# A nanobody against bacterial dihydrofolate reductase

Target, bacterial dihydrofolate reductase: MIILVAAVAKNNVIGKENDLPWYLPEDLKRFKRLTTGKTVLMGRKTYDSIIRRLGKPLPNRKNVVVTRDANFKAPEGVEIYHSLDAALAKYGNEHLFVIGGGEIYRQTIDRADKLEITHVDQQIDGDAFFPEIDEKKWKKTEEEPHEGYTFVTYERN

Starting nanobody (both chains are numbered sequentially): QVKLEESGGGSVQTGGSLRLTCAASGRTSDVAGNGWFRQAPGKEREFVSGIYWSGRPIGYADSVKGRFTISRDNAKNTVDLQMNSLKPEDTAIYYCAASDLEFLAPSVKDYDYWGQGTQVTVSS

Folding the sequences together gives this model.
Amino acid sequence: MIILVAAVAKNNVIGKENDLPWYLPEDLKRFKRLTTGKTVLMGRKTYDSIIRRLGKPLPNRKNVVVTRDANFKAPEGVEIYHSLDAALAKYGNEHLFVIGGGEIYRQTIDRADKLEITHVDQQIDGDAFFPEIDEKKWKKTEEEPHEGYTFVTYERN
Amino acid sequence: QVKLEESGGGSVQTGGSLRLTCAASGRTSDVAGNGWFRQAPGKEREFVSGIYWSGRPIGYADSVKGRFTISRDNAKNTVDLQMNSLKPEDTAIYYCAASDLEFLAPSVKDYDYWGQGTQVTVSS
């Protein structure tokens, strides 16, 4: 089961210059609850952002990084793939959580089984985007409103 | 499991200094960051300061900026809070906390592991 997890502004922005433009404590707890003990898949830029903040990969999760950089190095325990298809072939039968960035979301959304989206009620400038959620392919199955944002689960029609 | 133990508390006069140490044991590789919180009698537990595993500070409460410094030693699995220019208002039980969240804010809700606390008393 391939699951995309993202917080998305009204204009589909998911970030600017590797920063999160909002602080959403209940979304951080939800992200931890969804992904702890599971496998997370990310691109190089998302991985680098995590390392810049934390100094280490995400704890209590199998970290899988997809990059074309043959010289990319990561601590022991981090899985490196140079092909998205190879990573999806290995981990796609598990509960695999795709956590970004924009290019990885774009390449995986058509193969995903579920989207766990936080719709943030702000329009912001940014340089990274979540792909369009096609209403012909995706139906809302759960909604949890909060002040300034909503958790929405999408499942494949 | 992460176990946290605070030390270095005690009594000091106004203007004095104390250094608190939080020692972590167990599955410390699961920790992404640490915080120091405090609770005065009759008040809610409040954020004092926090630090990521990288050594990058999360921040300081306004009431302690310029007087308190957070630091960590990953080889020793310790996080220290150097408290200078102490005031009676700093009197509280100080708690060490830890989290595995990749983005930490100055909020009690972001931390899942807690020490038992150490008393700091600042007399006039």

All structures and outcomes here come from computation, not experiment.

## CDR2 and its neighbours

Q: Would S54G, in CDR2, likely compromise the binder's hold on the target?

A: Unlikely; the predicted hold tightens, making this the incumbent. The starting design has no reliable placement, whereas Gly54 forms a backbone-to-backbone hydrogen bond with target Leu54. Shedding the side chain probably lets the two backbones meet.

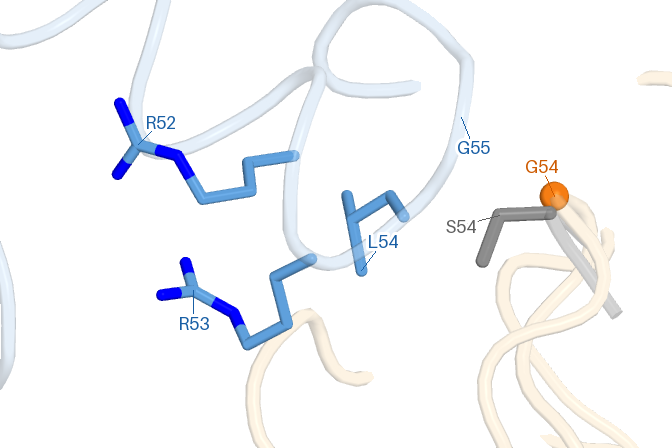
S54G near target Arg53, Leu54 and Gly55, with the old side chain gray, the new one orange and target residues blue. Here and below, any dashes link polar atoms that lie close in one sampled model; the discussion ignores those that don't recur across predictions.

Q: Before I order D30S (CDR1) with Y52M (CDR2), do they hurt binding?

A: Yes, predicted binding suffers, and the incumbent stays. Ser30 only grazes target Asn60, which Asp30 rested against. Met52 keeps the tyrosine's contact with target Leu54 but not Arg53. Binder Glu102 also loses its hydrogen bond to target Arg53, and binder Phe103 leaves target Leu20. Neither swap can be blamed alone.

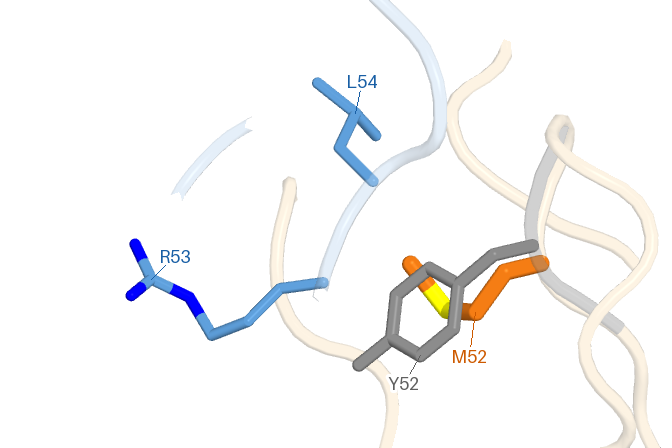
Y52M beside target Arg53 and Leu54.

Q: How does G54W affect the favourability of binding?

A: It falls sharply in the prediction, so Gly54 stays. The model can no longer place the binder reliably. An indole ring probably cannot fit where glycine bonds to the target backbone.

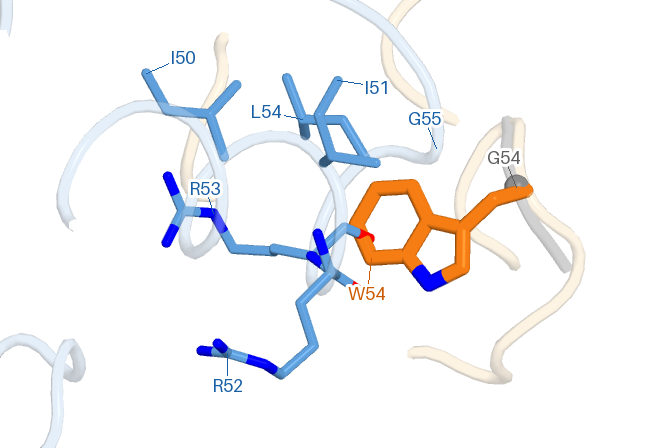
G54W laid onto the earlier pose, near target Ile50 through Gly55.

Q: Would W53Q (CDR2) with E102W (CDR3) likely weaken the hold?

A: Yes, the predicted loss is large, and both are dropped. No dependable pose remains. Trp53 lies against target Gly55 and Lys56, while Glu102 bonds to target Arg53, touches Leu54 and Leu58, and forms a salt bridge with Arg61. Removing either the ring or the charge could be responsible.

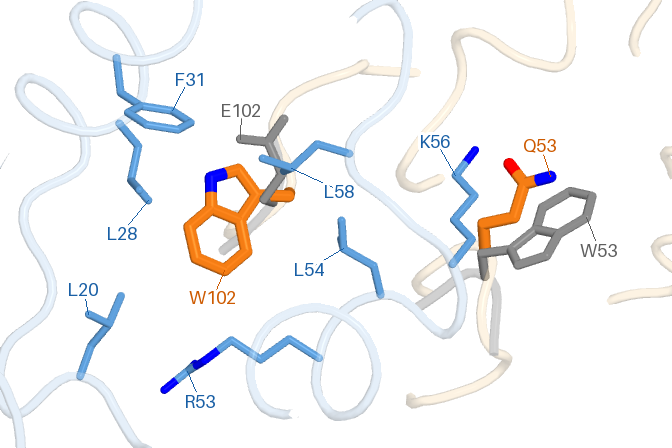
W53Q and E102W with target Arg53, Leu54, Lys56 and Leu58.

Q: Before I order W53M alone, does it hurt binding?

A: Yes, badly, according to the model, which finds no convincing pose. Methionine is hydrophobic but probably cannot replace the broad, flat face that Trp53 lays on target Gly55 and Lys56.

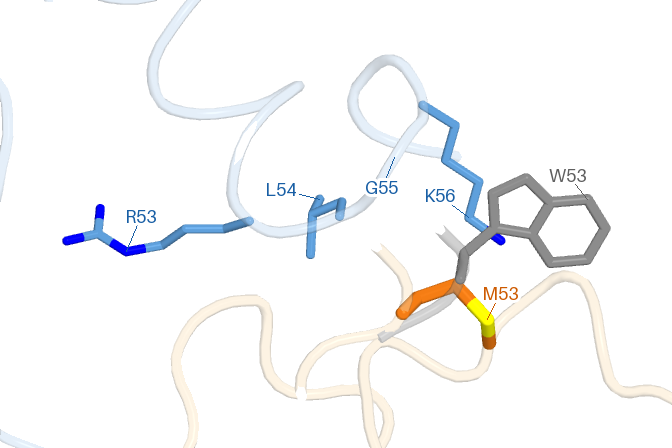
W53M beside target Gly55 and Lys56.

Q: How does W53S affect the favourability of binding?

A: It drops steeply in the prediction, again without a reliable pose. Small, polar serine offers little to cover target Gly55 and Lys56, reinforcing the case for a large ring. The incumbent keeps Trp53.

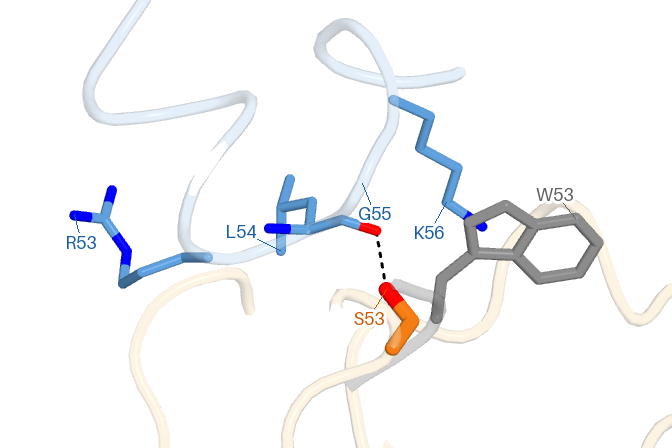
W53S near target Arg53 through Lys56.

## CDR3 at target Leu20, Tyr23 and Leu28

Q: Would F103Y with A105T, both in CDR3, likely compromise the hold?

A: Unlikely; the predicted hold tightens greatly, and both join the incumbent. Tyr103 keeps phenylalanine's packing against target Leu20, Leu28 and Arg53, and adds a hydrogen bond to Arg53, plausibly through its hydroxyl. Thr105 touches target Tyr23 as alanine does, while binder Glu102 leaves target Leu58. The trial cannot divide the credit between the swaps.

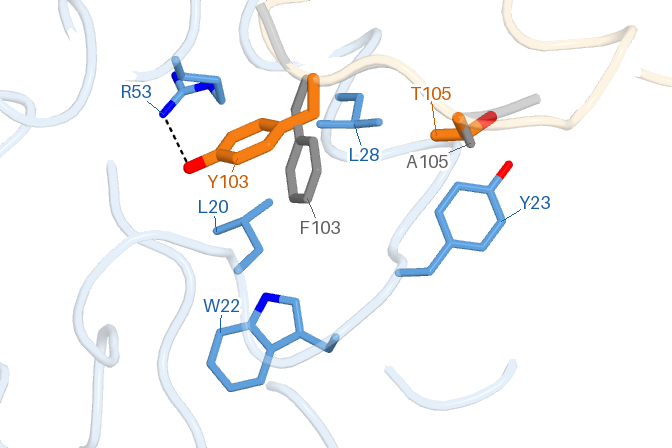
F103Y and A105T among target Leu20, Tyr23, Leu28 and Arg53.

## CDR2 around target Arg52 to Leu54

Q: Before I order R56V in CDR2, does it hurt binding?

A: Yes, predicted binding suffers heavily, so Arg56 stays. It only brushes target Asp19, Arg52 and Arg53, and valine still brushes both arginines. Attraction to Asp19 may matter, but such faint contacts do not explain so large a loss.

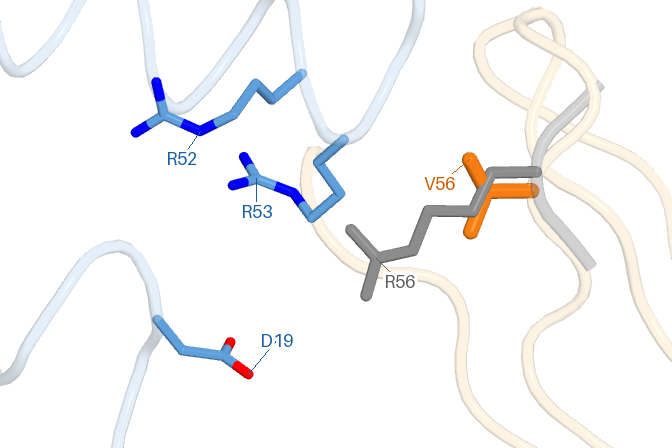
R56V near target Asp19, Arg52 and Arg53.

Q: How does Y52D affect the favourability of binding?

A: The computed favourability plunges, so Tyr52 stays. Its ring packs against target Arg53 and Leu54, whereas aspartate scarcely reaches Arg53. The binder shifts: its Trp53 and Gly54 gain backbone bonds to target Arg53 and Arg52, but CDR1 loses hydrogen bonds to target Lys56 and Asn60. Packing seems more useful here than opposite charge.

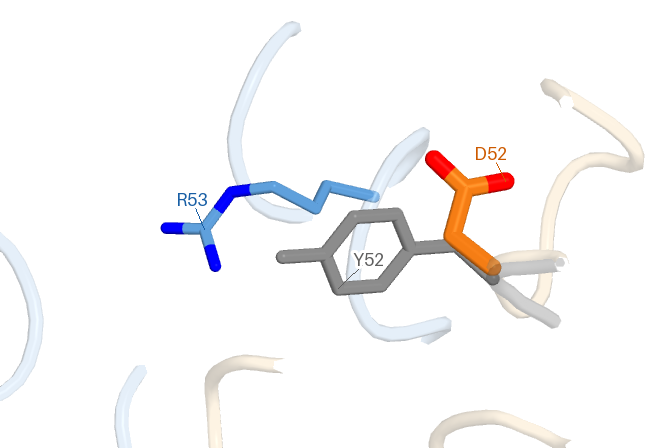
Y52D beside target Arg53, with the old binder laid onto the new pose.

Q: Would G54L likely compromise the hold?

A: Yes, severely in the prediction, and it is discarded. No trustworthy pose emerges. Leucine, though smaller than tryptophan, probably also obstructs the backbone bond to target Leu54.

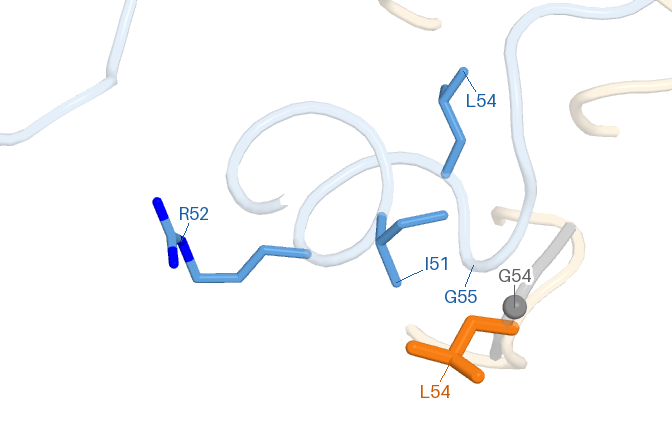
G54L near target Ile51, Arg52, Leu54 and Gly55.

## Position 103 and other loop contacts

Q: Before I order A32W (CDR1) with Y103F, do they hurt binding?

A: Yes, predicted binding is far worse, with no reliable pose, and neither is kept. Ala32 only skims target Leu54, so tryptophan may crowd it. Phenylalanine lacks tyrosine's hydroxyl but allows a pose in earlier designs, casting more suspicion on Trp32 without proving it responsible.

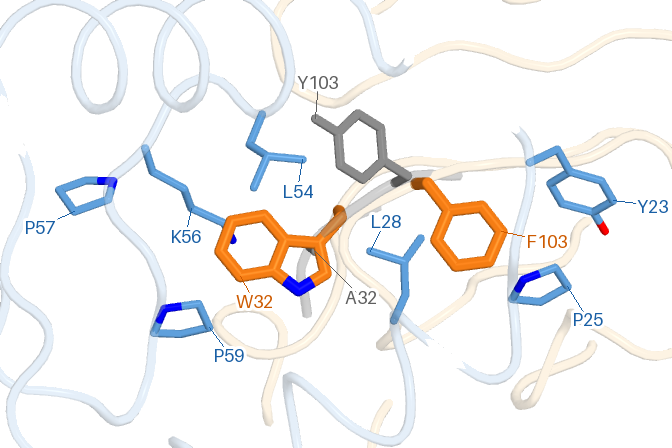
A32W and Y103F with target Tyr23, Leu28, Leu54 and Lys56.

Q: How do Y52P and Y103L together affect the favourability of binding?

A: It falls a long way in the model, and the incumbent stands. The binder cannot be placed with confidence. Both swaps remove rings that lie against target Arg53, and proline may also distort CDR2.

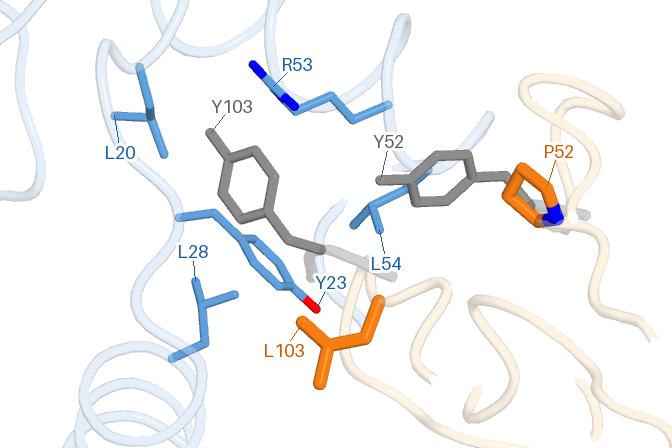
Y52P and Y103L near target Leu20, Leu28, Arg53 and Leu54.

Q: Would S29A (CDR1) with D110N (CDR3) likely compromise the hold?

A: Unlikely; the predicted hold is about the same, and the incumbent is unchanged. Ala29 keeps serine's bond to target Lys56, as suits a backbone contact. Asn110 trades aspartate's hydrogen bond to target Tyr23 for one to the backbone of Pro25, and binder Leu101 leaves target Lys29.

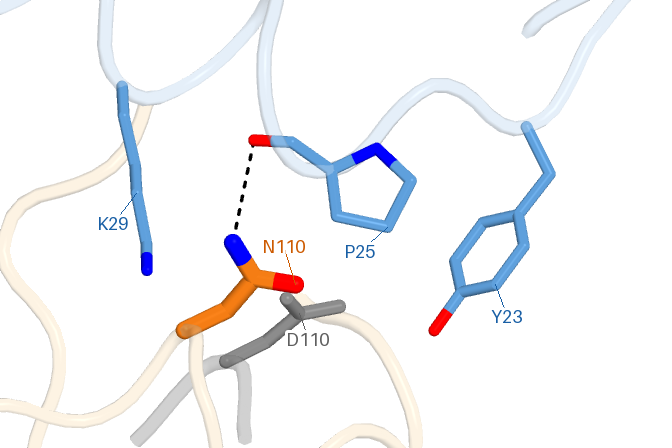
D110N near target Tyr23, Pro25 and Lys29.

Q: Before I order Y103L alone, does it hurt binding?

A: Yes, predicted binding suffers greatly, so Tyr103 stays. Leucine touches target Tyr23 and Leu28 but loses Leu20 and Arg53, including the hydrogen bond. Binder Glu102 leaves target Phe31 for Leu54, Leu58 and a salt bridge with Arg61, apparently without compensating. Position 103 seems to need a ring's reach.

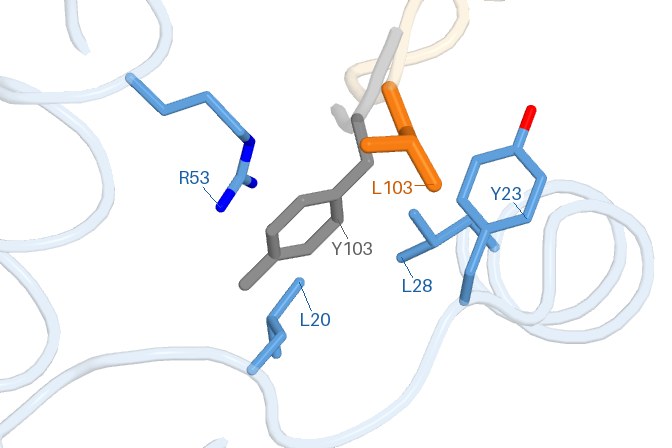
Y103L among target Leu20, Tyr23, Leu28 and Arg53.

## Target Leu54, Lys32 and Arg61

Q: How does G54Y affect the favourability of binding?

A: Predicted favourability drops sharply, and Gly54 stays. As with serine, tryptophan and leucine, no reliable pose appears, suggesting that the approach to target Leu54 needs glycine's small size or flexibility.

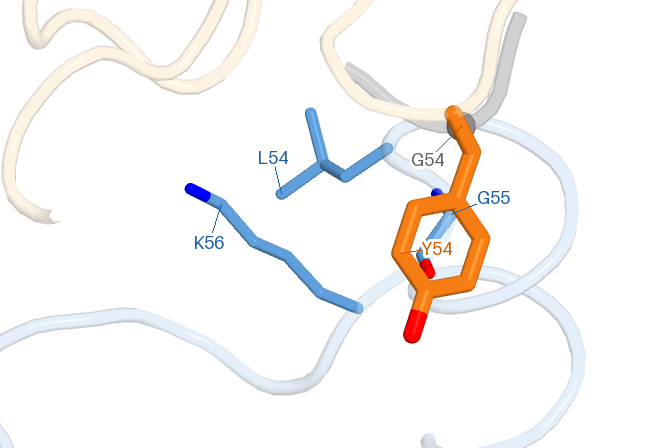
G54Y beside target Leu54, Gly55 and Lys56.

Q: Would E102D likely compromise the hold?

A: Unlikely; the predicted hold tightens, and this becomes the incumbent. Aspartate keeps the backbone bond to target Arg53, exchanges Phe31 for Leu58, and forms salt bridges with both Lys32 and Arg61. Target Lys32 loses its packing with binder Asp100 and Leu101, and its salt bridge to Asp100 gives way to a backbone bond. The shorter acid probably sits better between the two positive charges.

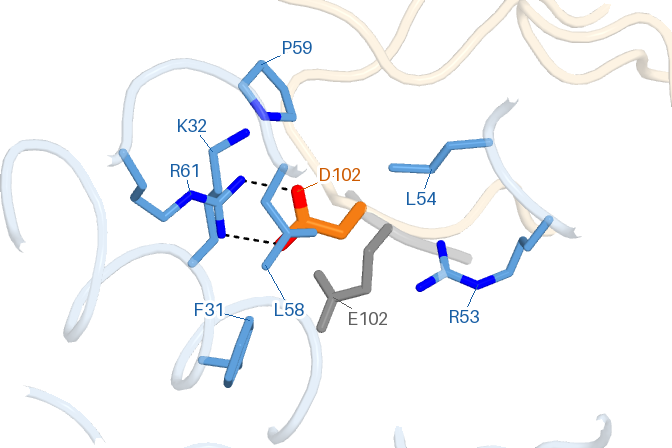
E102D with target Phe31, Lys32, Arg53, Leu58 and Arg61.

## What the target wants

The best design carries S54G, E102D, F103Y and A105T. It has a confidently modelled interface and is predicted to bind far better than the start.

Its sequence: QVKLEESGGGSVQTGGSLRLTCAASGRTSDVAGNGWFRQAPGKEREFVSGIYWGGRPIGYADSVKGRFTISRDNAKNTVDLQMNSLKPEDTAIYYCAASDLDYLTPSVKDYDYWGQGTQVTVSS

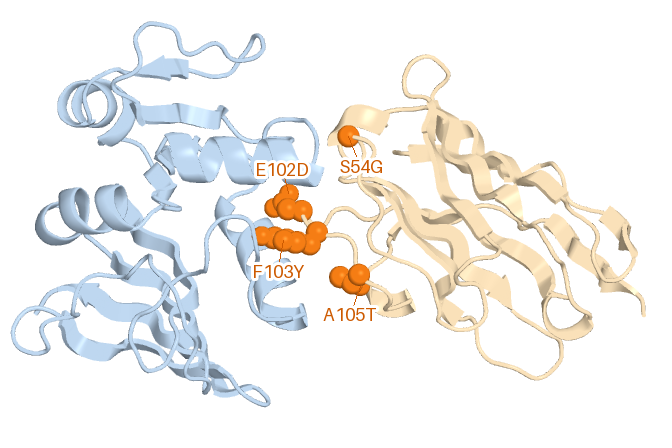
The final complex, with the target pale blue, the binder pale orange and side chains that differ from the start as orange spheres.

In CDR2, the predictions favour aromatic rings next to a glycine: Tyr52 against target Arg53 and Leu54, Trp53 across target Gly55 and Lys56, and Gly54 bonded to the backbone of target Leu54. They also favour keeping binder Arg56, for unclear reasons.

In CDR3, they favour a short acid at 102, between target Lys32 and Arg61, and an aromatic ring at 103, against target Leu20, Leu28 and Arg53. Tyr103 is supported together with Thr105, which touches target Tyr23, although the tyrosine's hydrogen bond does not appear in the final model. Backbone bonds from binder Ser29 and Val31 to target Lys56 add support, and positions 29 and 110 appear to tolerate mild changes.

The predictions argue against any side chain at binder position 54, against removing the rings at 52, 53 or 103, and, less certainly, against bulk at 32 or 102.